Side chains at the interface of a minibinder for a Frankiaceae secreted protein

The target is a secreted protein or lipoprotein from Frankiaceae, possibly a single domain of it: MAPVGAATLAAYRGMWEDWVALAATGDYQNPRLANHASGRALSLIYKAIYKDRAAGLHSEGRPVLSPKIVAMTPESSPDRATVSDCVDTSPWVSVRSTGERQADSPSGRHAVQALAVLGNGMWKVDQLVIQDLGTC

The starting design is a minibinder of 92 residues: MKSIKLLQIWADDGKVYLFFQKVDPDEPLPEEDKERFRELFKKYGVSDEDIDYAIEDLEYGDVNIGLIKVKNGNKDIILKALKENEIEIDLQ

Predicted structure:
């Protein structure tokens, strides 16, 4: 895999690592969320953590990722990349502050598409679409 | 624009990220406030598409939170502009 592709996937995985870490404490206010995400992707993760915290929930565990680069443009000096993934959320669960797992939460595999962009020498995910359960 | 409040503002690499929330989730945003919101962020160079997306999230999103990114902005200057436009600063 070309070095630019590796850097892109590292940013994509970094976004998920940031999300997992901050969802564990409900810390939607932490600017770490912007380390690997921008634009609509950043908005999505901010709102997801905000929503869980407002419901008295935090997350435990982490999803399983299997990302692939679908395309990079322009071909000769890429500054945009499309990533496709099948994210398994089964090991990533919502938990109440009392330690009780939220019952009947659907979990499993979700098809994911991400648009990563290069800015100031750094790749970040700028758009993120997480499809419904069972789409992969 | 008393129907809109600021929850979060970050400065990162010359960009300023602003997370707004609708003050009363049970009331529609006044059209006047939506238009003034558009006018304000057009002055900061935010695209019509991004502004409209933020307004849609504010009005119809499940948590009523919209994001604006200003590409070449100063956090303190923008905070002053928000206060001058009667947007409540309610940093979480």

The site centers on a helical stretch of the target from R40 to K51, where L42, Y46 and Y50 offer nonpolar surface among positively charged side chains. The target segment from Y28 to A34 lies alongside. All structures here are models, and each effect on binding comes from a calculation rather than an experiment.

The binder covers this site with Q8 and W10 from its first strand, Y17, F19 and Q21 from its second, and I65 and L67 from its third. Its acidic residues E49, D57 and D62 pair with target R40, K47 and K51, respectively. Each step makes a substitution in the working design, meaning the best one so far, and is compared with it.

Step 1 is D13N, in a binder loop where the aspartate hydrogen bonds to target N120. The variant is a better predicted binder and becomes the working design. The asparagine has no steady contact with the target, but hydrogen bonds appear elsewhere, from binder Q8 to target Y46 and from binder Q92 to target Y28. The benefit may therefore be indirect, coming from a small change in how the binder sits.

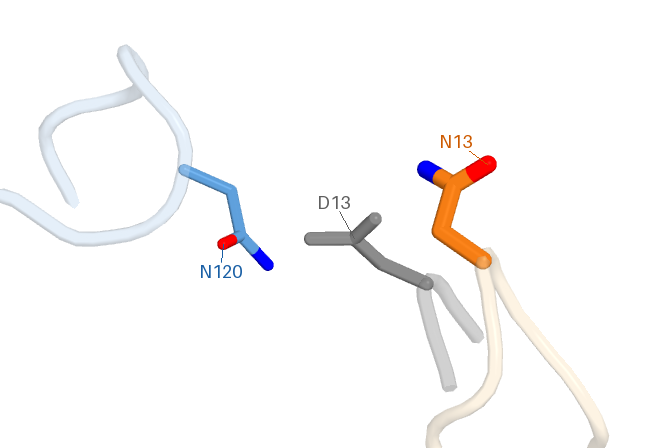
Binder D13N near target N120, with the old side chain in gray, the new one in orange and the target in blue. Dashes in these pictures mark polar contacts in a single prediction; the description keeps to bonds found in a majority of the models.

Step 2, Q8R, changes a glutamine on the binder's first strand that rests against target Q29 and Y46 and hydrogen bonds to the latter. The result is a far poorer predicted binder, so Q8 stays. The variant cannot be placed on the target with confidence, leaving no new contacts to read. Arginine's length or positive charge may fit badly here.

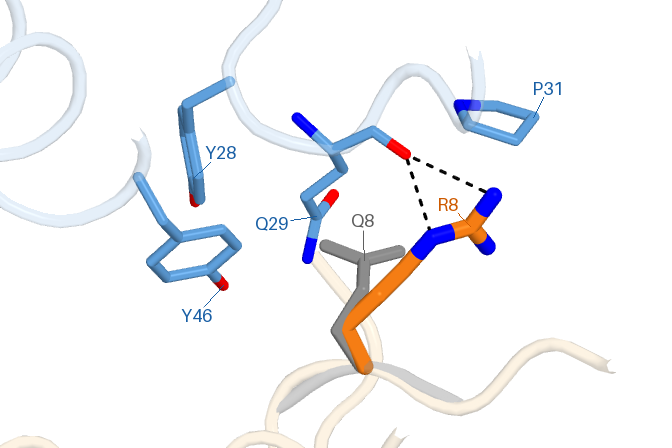
Binder Q8R with target Y28, Q29, P31 and Y46.

In step 3, K69Q replaces a lysine on the binder's third strand that only grazes target S38. This gives a better predicted binder, and the working design now carries D13N/K69Q. The glutamine hydrogen bonds to the backbone of target G39, and binder Y17 gains a hydrogen bond to target K124. These bonds probably contribute, and shedding a positive charge may also help beside a site rich in lysine and arginine.

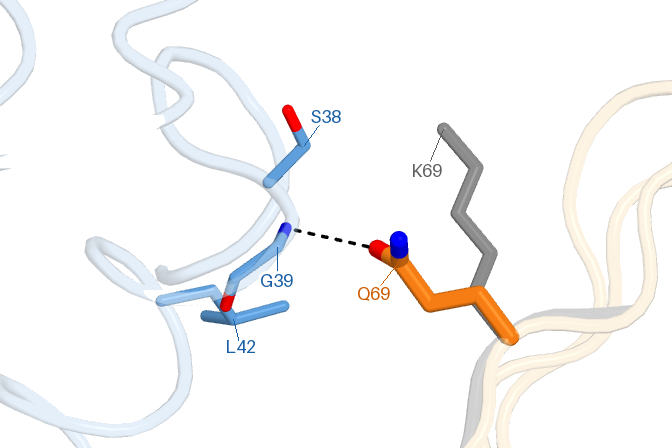
Binder K69Q with target S38, G39 and L42.

Step 4 makes W10H on the binder's first strand. The tryptophan hydrogen bonds to the backbone of target Q29 and lies against Q29, N30, P31, L33, A34, L42 and Y46. With histidine the design is a poorer predicted binder, and W10 is retained. The smaller ring touches only target P31. Binder L7 and Q8 pick up hydrogen bonds to target Q29, but Q8 stops packing against target Y46, and binder Q92 loses its hold on target Y28. Histidine seems too small to span both parts of the site as the indole ring does.

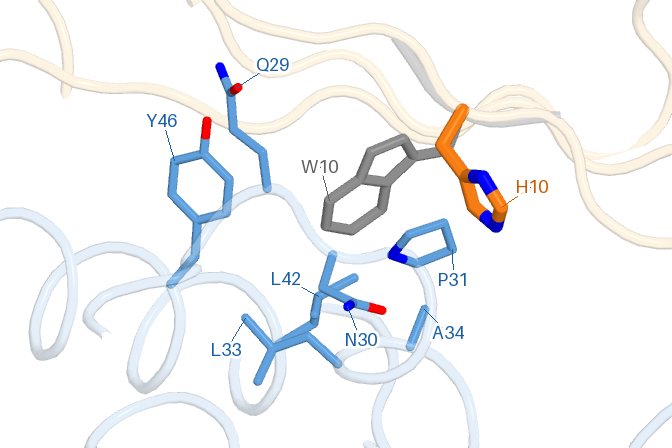
Binder W10H among target Q29, N30, P31, L33, A34, L42 and Y46.

Farther along that strand, step 5 tries D12V, where the aspartate has only slight contact with target K124. Predicted binding is about the same, and the substitution is not kept. The valine just brushes target P31. Neither side chain engages the target much, which may be why exchanging a charge for a nonpolar group matters so little.

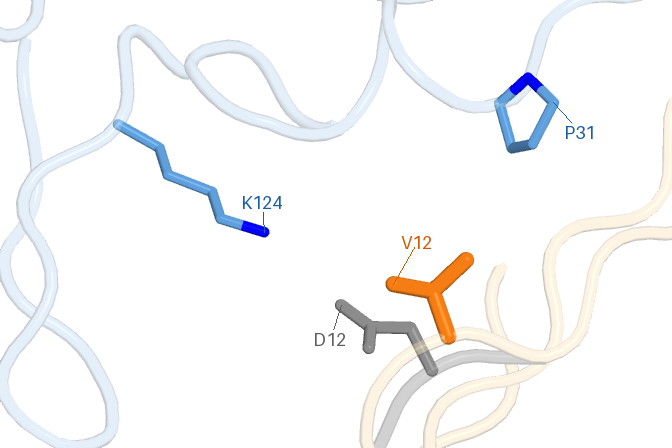
Binder D12V with target P31 and K124.

Step 6, Q8Y, puts an aromatic ring in place of the binder glutamine that touches target Q29 and hydrogen bonds to target Y46. This variant is a far poorer predicted binder and is set aside. The tyrosine still touches both residues, but its hydrogen bond goes to the Q29 backbone instead of Y46. The backbone of binder L7 also bonds to target Q29, while binder W10 loses its hydrogen bond there and its packing against target Q29 and N30. A likely reading is that the bulky ring disturbs the neighboring tryptophan as well as giving up the bond to Y46.

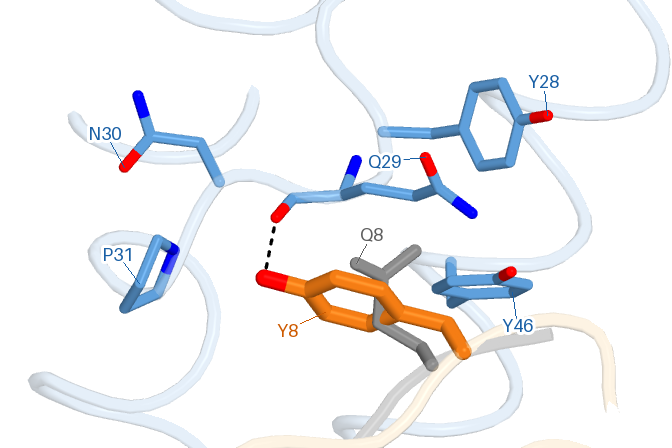
Binder Q8Y with target Y28, Q29, N30, P31 and Y46.

Step 7 is Q8N, which shortens the same binder side chain, set against target Q29 and Y46, by one carbon. The design is about as good a predicted binder as before, and Q8 remains. Asparagine preserves the packing and the hydrogen bond to target Y46, so a shorter amide can apparently do the same job.

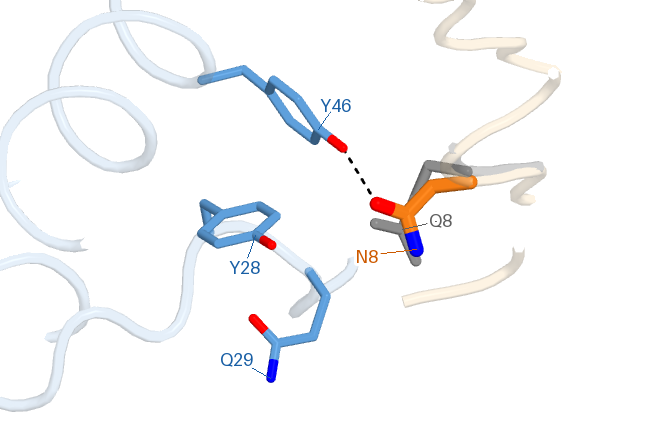
Binder Q8N beside target Y28, Q29 and Y46.

In step 8, L7I alters a leucine on the binder's first strand that makes glancing contact with target Y46 and Y50. Predicted binding hardly moves, and the working design keeps L7. Isoleucine meets the same tyrosines just as lightly, suggesting that the interface is insensitive to where this side chain branches.

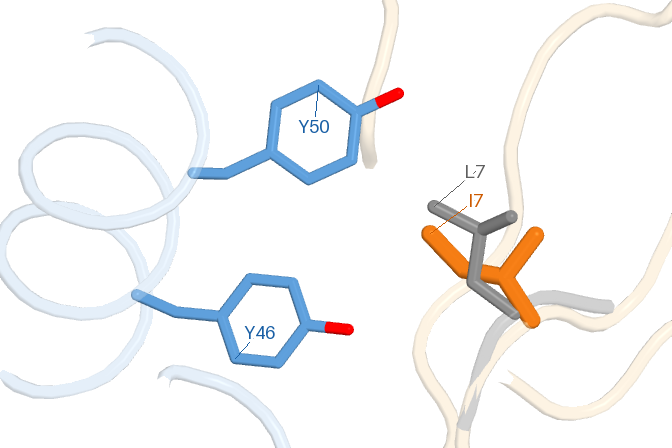
Binder L7I with target Y46 and Y50.

Step 9, D12E, lengthens the binder aspartate that scarcely reaches target K124. The variant is a comparable predicted binder and is not carried forward. Glutamate does form a salt bridge with K124. An exposed ion pair often returns little more than it costs in lost hydration and flexibility, which could explain why aspartate, valine and glutamate all fare alike here.

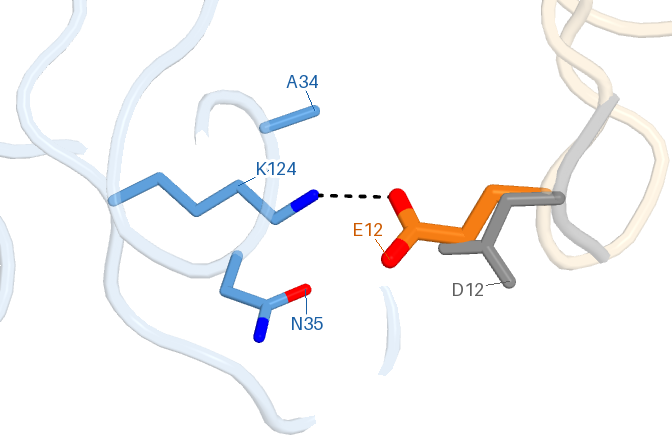
Binder D12E with target A34, N35 and K124.

Step 10 brings in an acid with Q8D, at the binder glutamine that packs against target Q29 and Y46 and bonds to the tyrosine. Predicted binding is essentially unchanged, so the working design stays as it is. The aspartate touches and hydrogen bonds to both target residues. The backbone of binder L7 gains a bond to target Q29, while binder Q92 stops packing against target Y28. A negative charge seems acceptable on a compact side chain that keeps the bond to Y46.

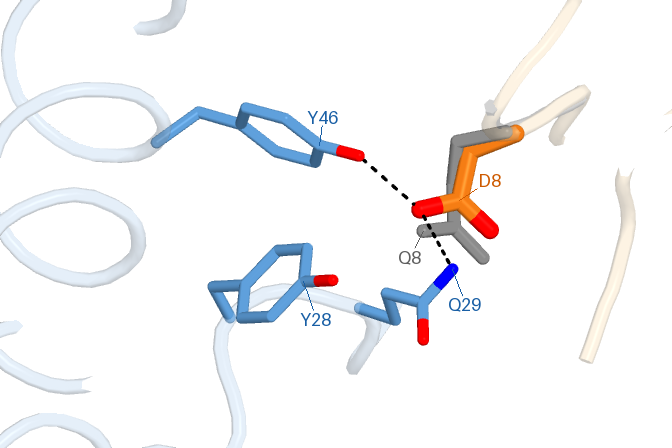
Binder Q8D next to target Y28, Q29 and Y46.

With Q8L, step 11 swaps the binder's amide against target Q29 and Y46 for a nonpolar group of similar size. A far poorer predicted binder results, and the substitution is dropped. Leucine touches both target residues but cannot hydrogen bond through its side chain. Binder W10 also loses contact with target Y46, and binder Q92 comes away from target Y28. Size alone thus seems insufficient. Glutamine, asparagine and aspartate are all compact and polar and all bond to Y46, whereas arginine and tyrosine are larger and leucine lacks the polar group.

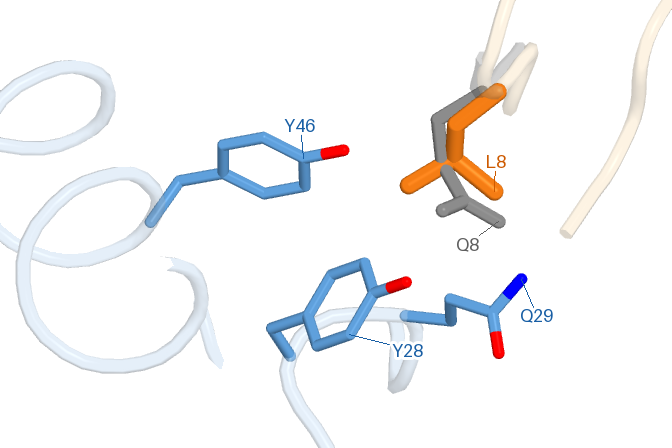
Binder Q8L with target Y28, Q29 and Y46.

Step 12 is L67P, on the binder's third strand, where the leucine sits against target G39, L42 and S43. The proline variant is a far poorer predicted binder, and L67 stays. No reliable bound arrangement emerges for it. Proline lacks the backbone NH used in strand pairing and has less reach than leucine, so it may distort the sheet as well as remove nonpolar contact. This variant cannot separate the two effects.

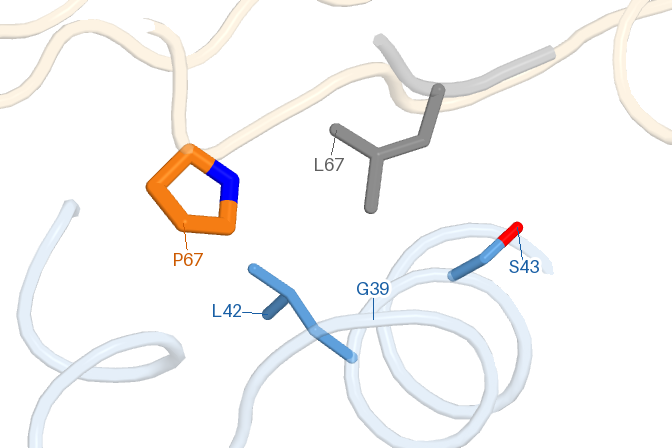
Binder L67P, overlaid on the working design's pose, with target G39, L42 and S43.

Step 13 moves to the binder's second helix with Y53E, replacing a tyrosine that leans on target R40. The design is neither a clearly better nor a clearly poorer predicted binder, and Y53 is kept. The glutamate also lies against R40 but forms no salt bridge, and the bridge from binder E49 to that arginine disappears. Meanwhile the backbone of binder I65 gains a hydrogen bond to target K47. The gain and loss may roughly cancel.

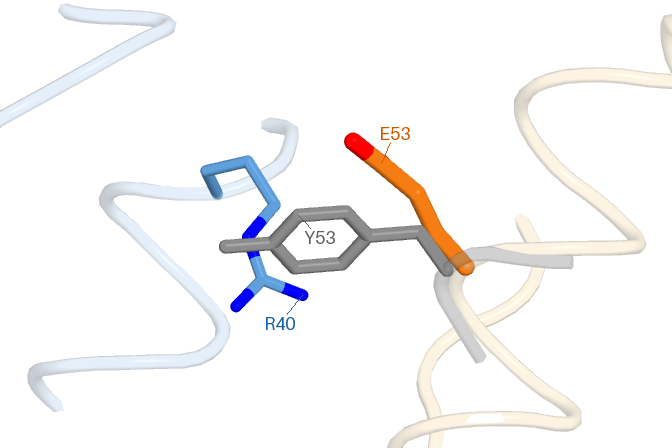
Binder Y53E beside target R40.

In step 14, Q69E puts a charge on the binder side chain that hydrogen bonds to the backbone of target G39. Predicted binding stays level, and Q69 remains. Glutamate keeps that bond and packs against target S38, but it also sits near the like charge of target D126, which may offset the added contact. Both glutamine and glutamate make the G39 bond that lysine did not, supporting the idea that this bond is what counts here.

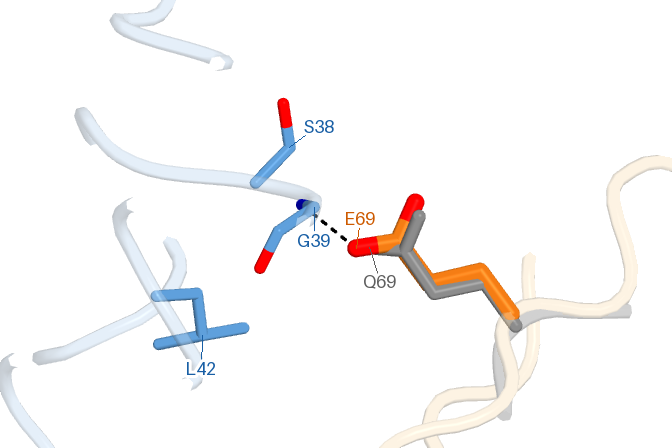
Binder Q69E with target S38, G39 and L42.

Step 15, S3G, removes a side chain from a binder loop where the serine has no consistent contact with the target. The variant is an equivalent predicted binder, more or less, and is not adopted. Glycine makes no lasting contact either, so the position probably lies too far from the site to matter much.

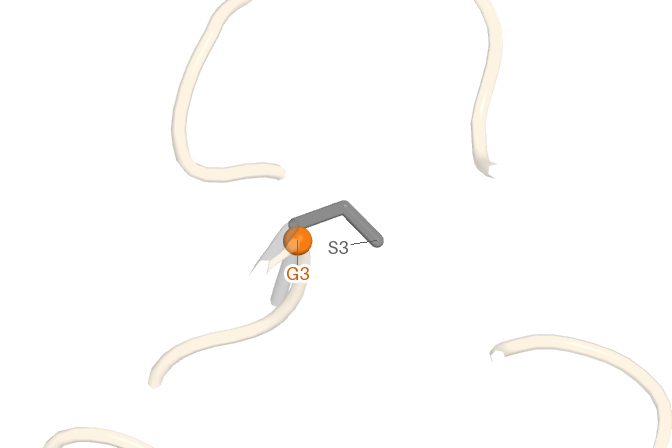
Binder S3G, with no target residue near enough to be drawn.

Step 16 makes K15L on the binder's second strand, where the lysine lightly touches target S38. Predicted binding is much the same, and K15 stays. The leucine has no steady target contact. Elsewhere, binder N13 bonds to the backbone of target G119 and touches target M122, and binder Y17 meets target S38, while binder W10 loses contact with target L42. These shifts appear to redistribute contact without a net benefit.

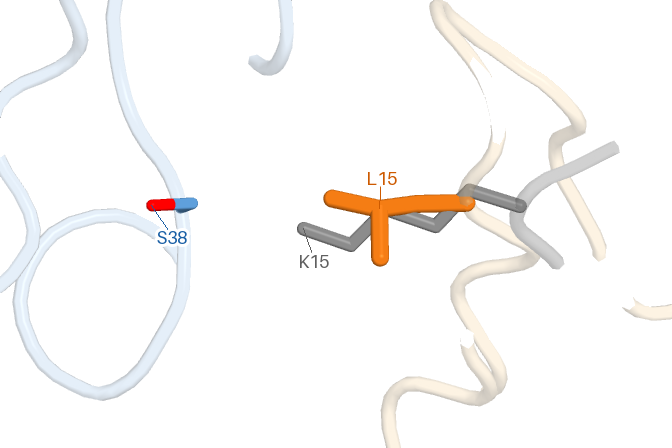
Binder K15L near target S38.

The best design overall carries D13N/K69Q. It is a far better predicted binder than the starting design, and its interface is modelled with confidence.

Its sequence is: MKSIKLLQIWADNGKVYLFFQKVDPDEPLPEEDKERFRELFKKYGVSDEDIDYAIEDLEYGDVNIGLIQVKNGNKDIILKALKENEIEIDLQ

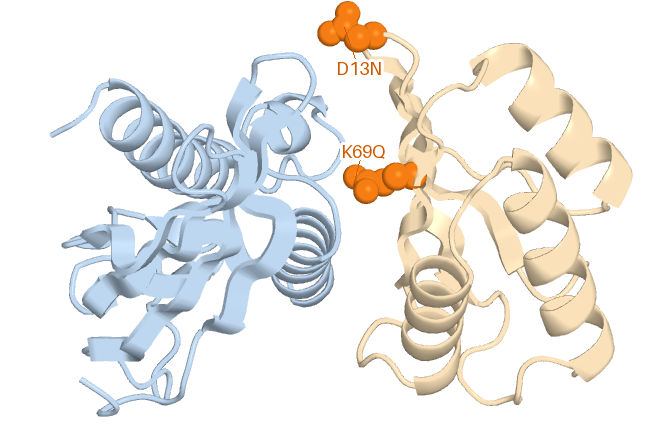
The whole final complex, with the target in pale blue, the binder in pale orange and the side chains changed by D13N/K69Q as orange spheres.

Against this target, the predictions favor a sheet that lays aromatic and nonpolar side chains over target L42, Y46 and Y50. Tryptophan at binder position 10 links that helix to the target's Q29 to A34 segment, and histidine does not replace it. Beside it, position 8 calls for a compact polar residue that hydrogen bonds to target Y46, whether glutamine, asparagine or aspartate. Binder L67 covers target G39, L42 and S43. Binder Y17, F19, V63 and I65 complete the modelled packing, and binder Q21 bonds to target Y50, although no substitution tests these positions.

Around that center, the predictions prefer glutamine or glutamate to lysine at binder position 69, where either reaches the backbone of target G39, and asparagine to aspartate at position 13, apparently for indirect reasons. Binder acids face target R40, K47 and K51 in the model, but an added salt bridge to target K124 brings no clear gain. Binder positions 3, 7, 12, 15 and 53 tolerate the substitutions tried. What the predictions most strongly disfavor is arginine, tyrosine or leucine at position 8, and proline in the strand at position 67.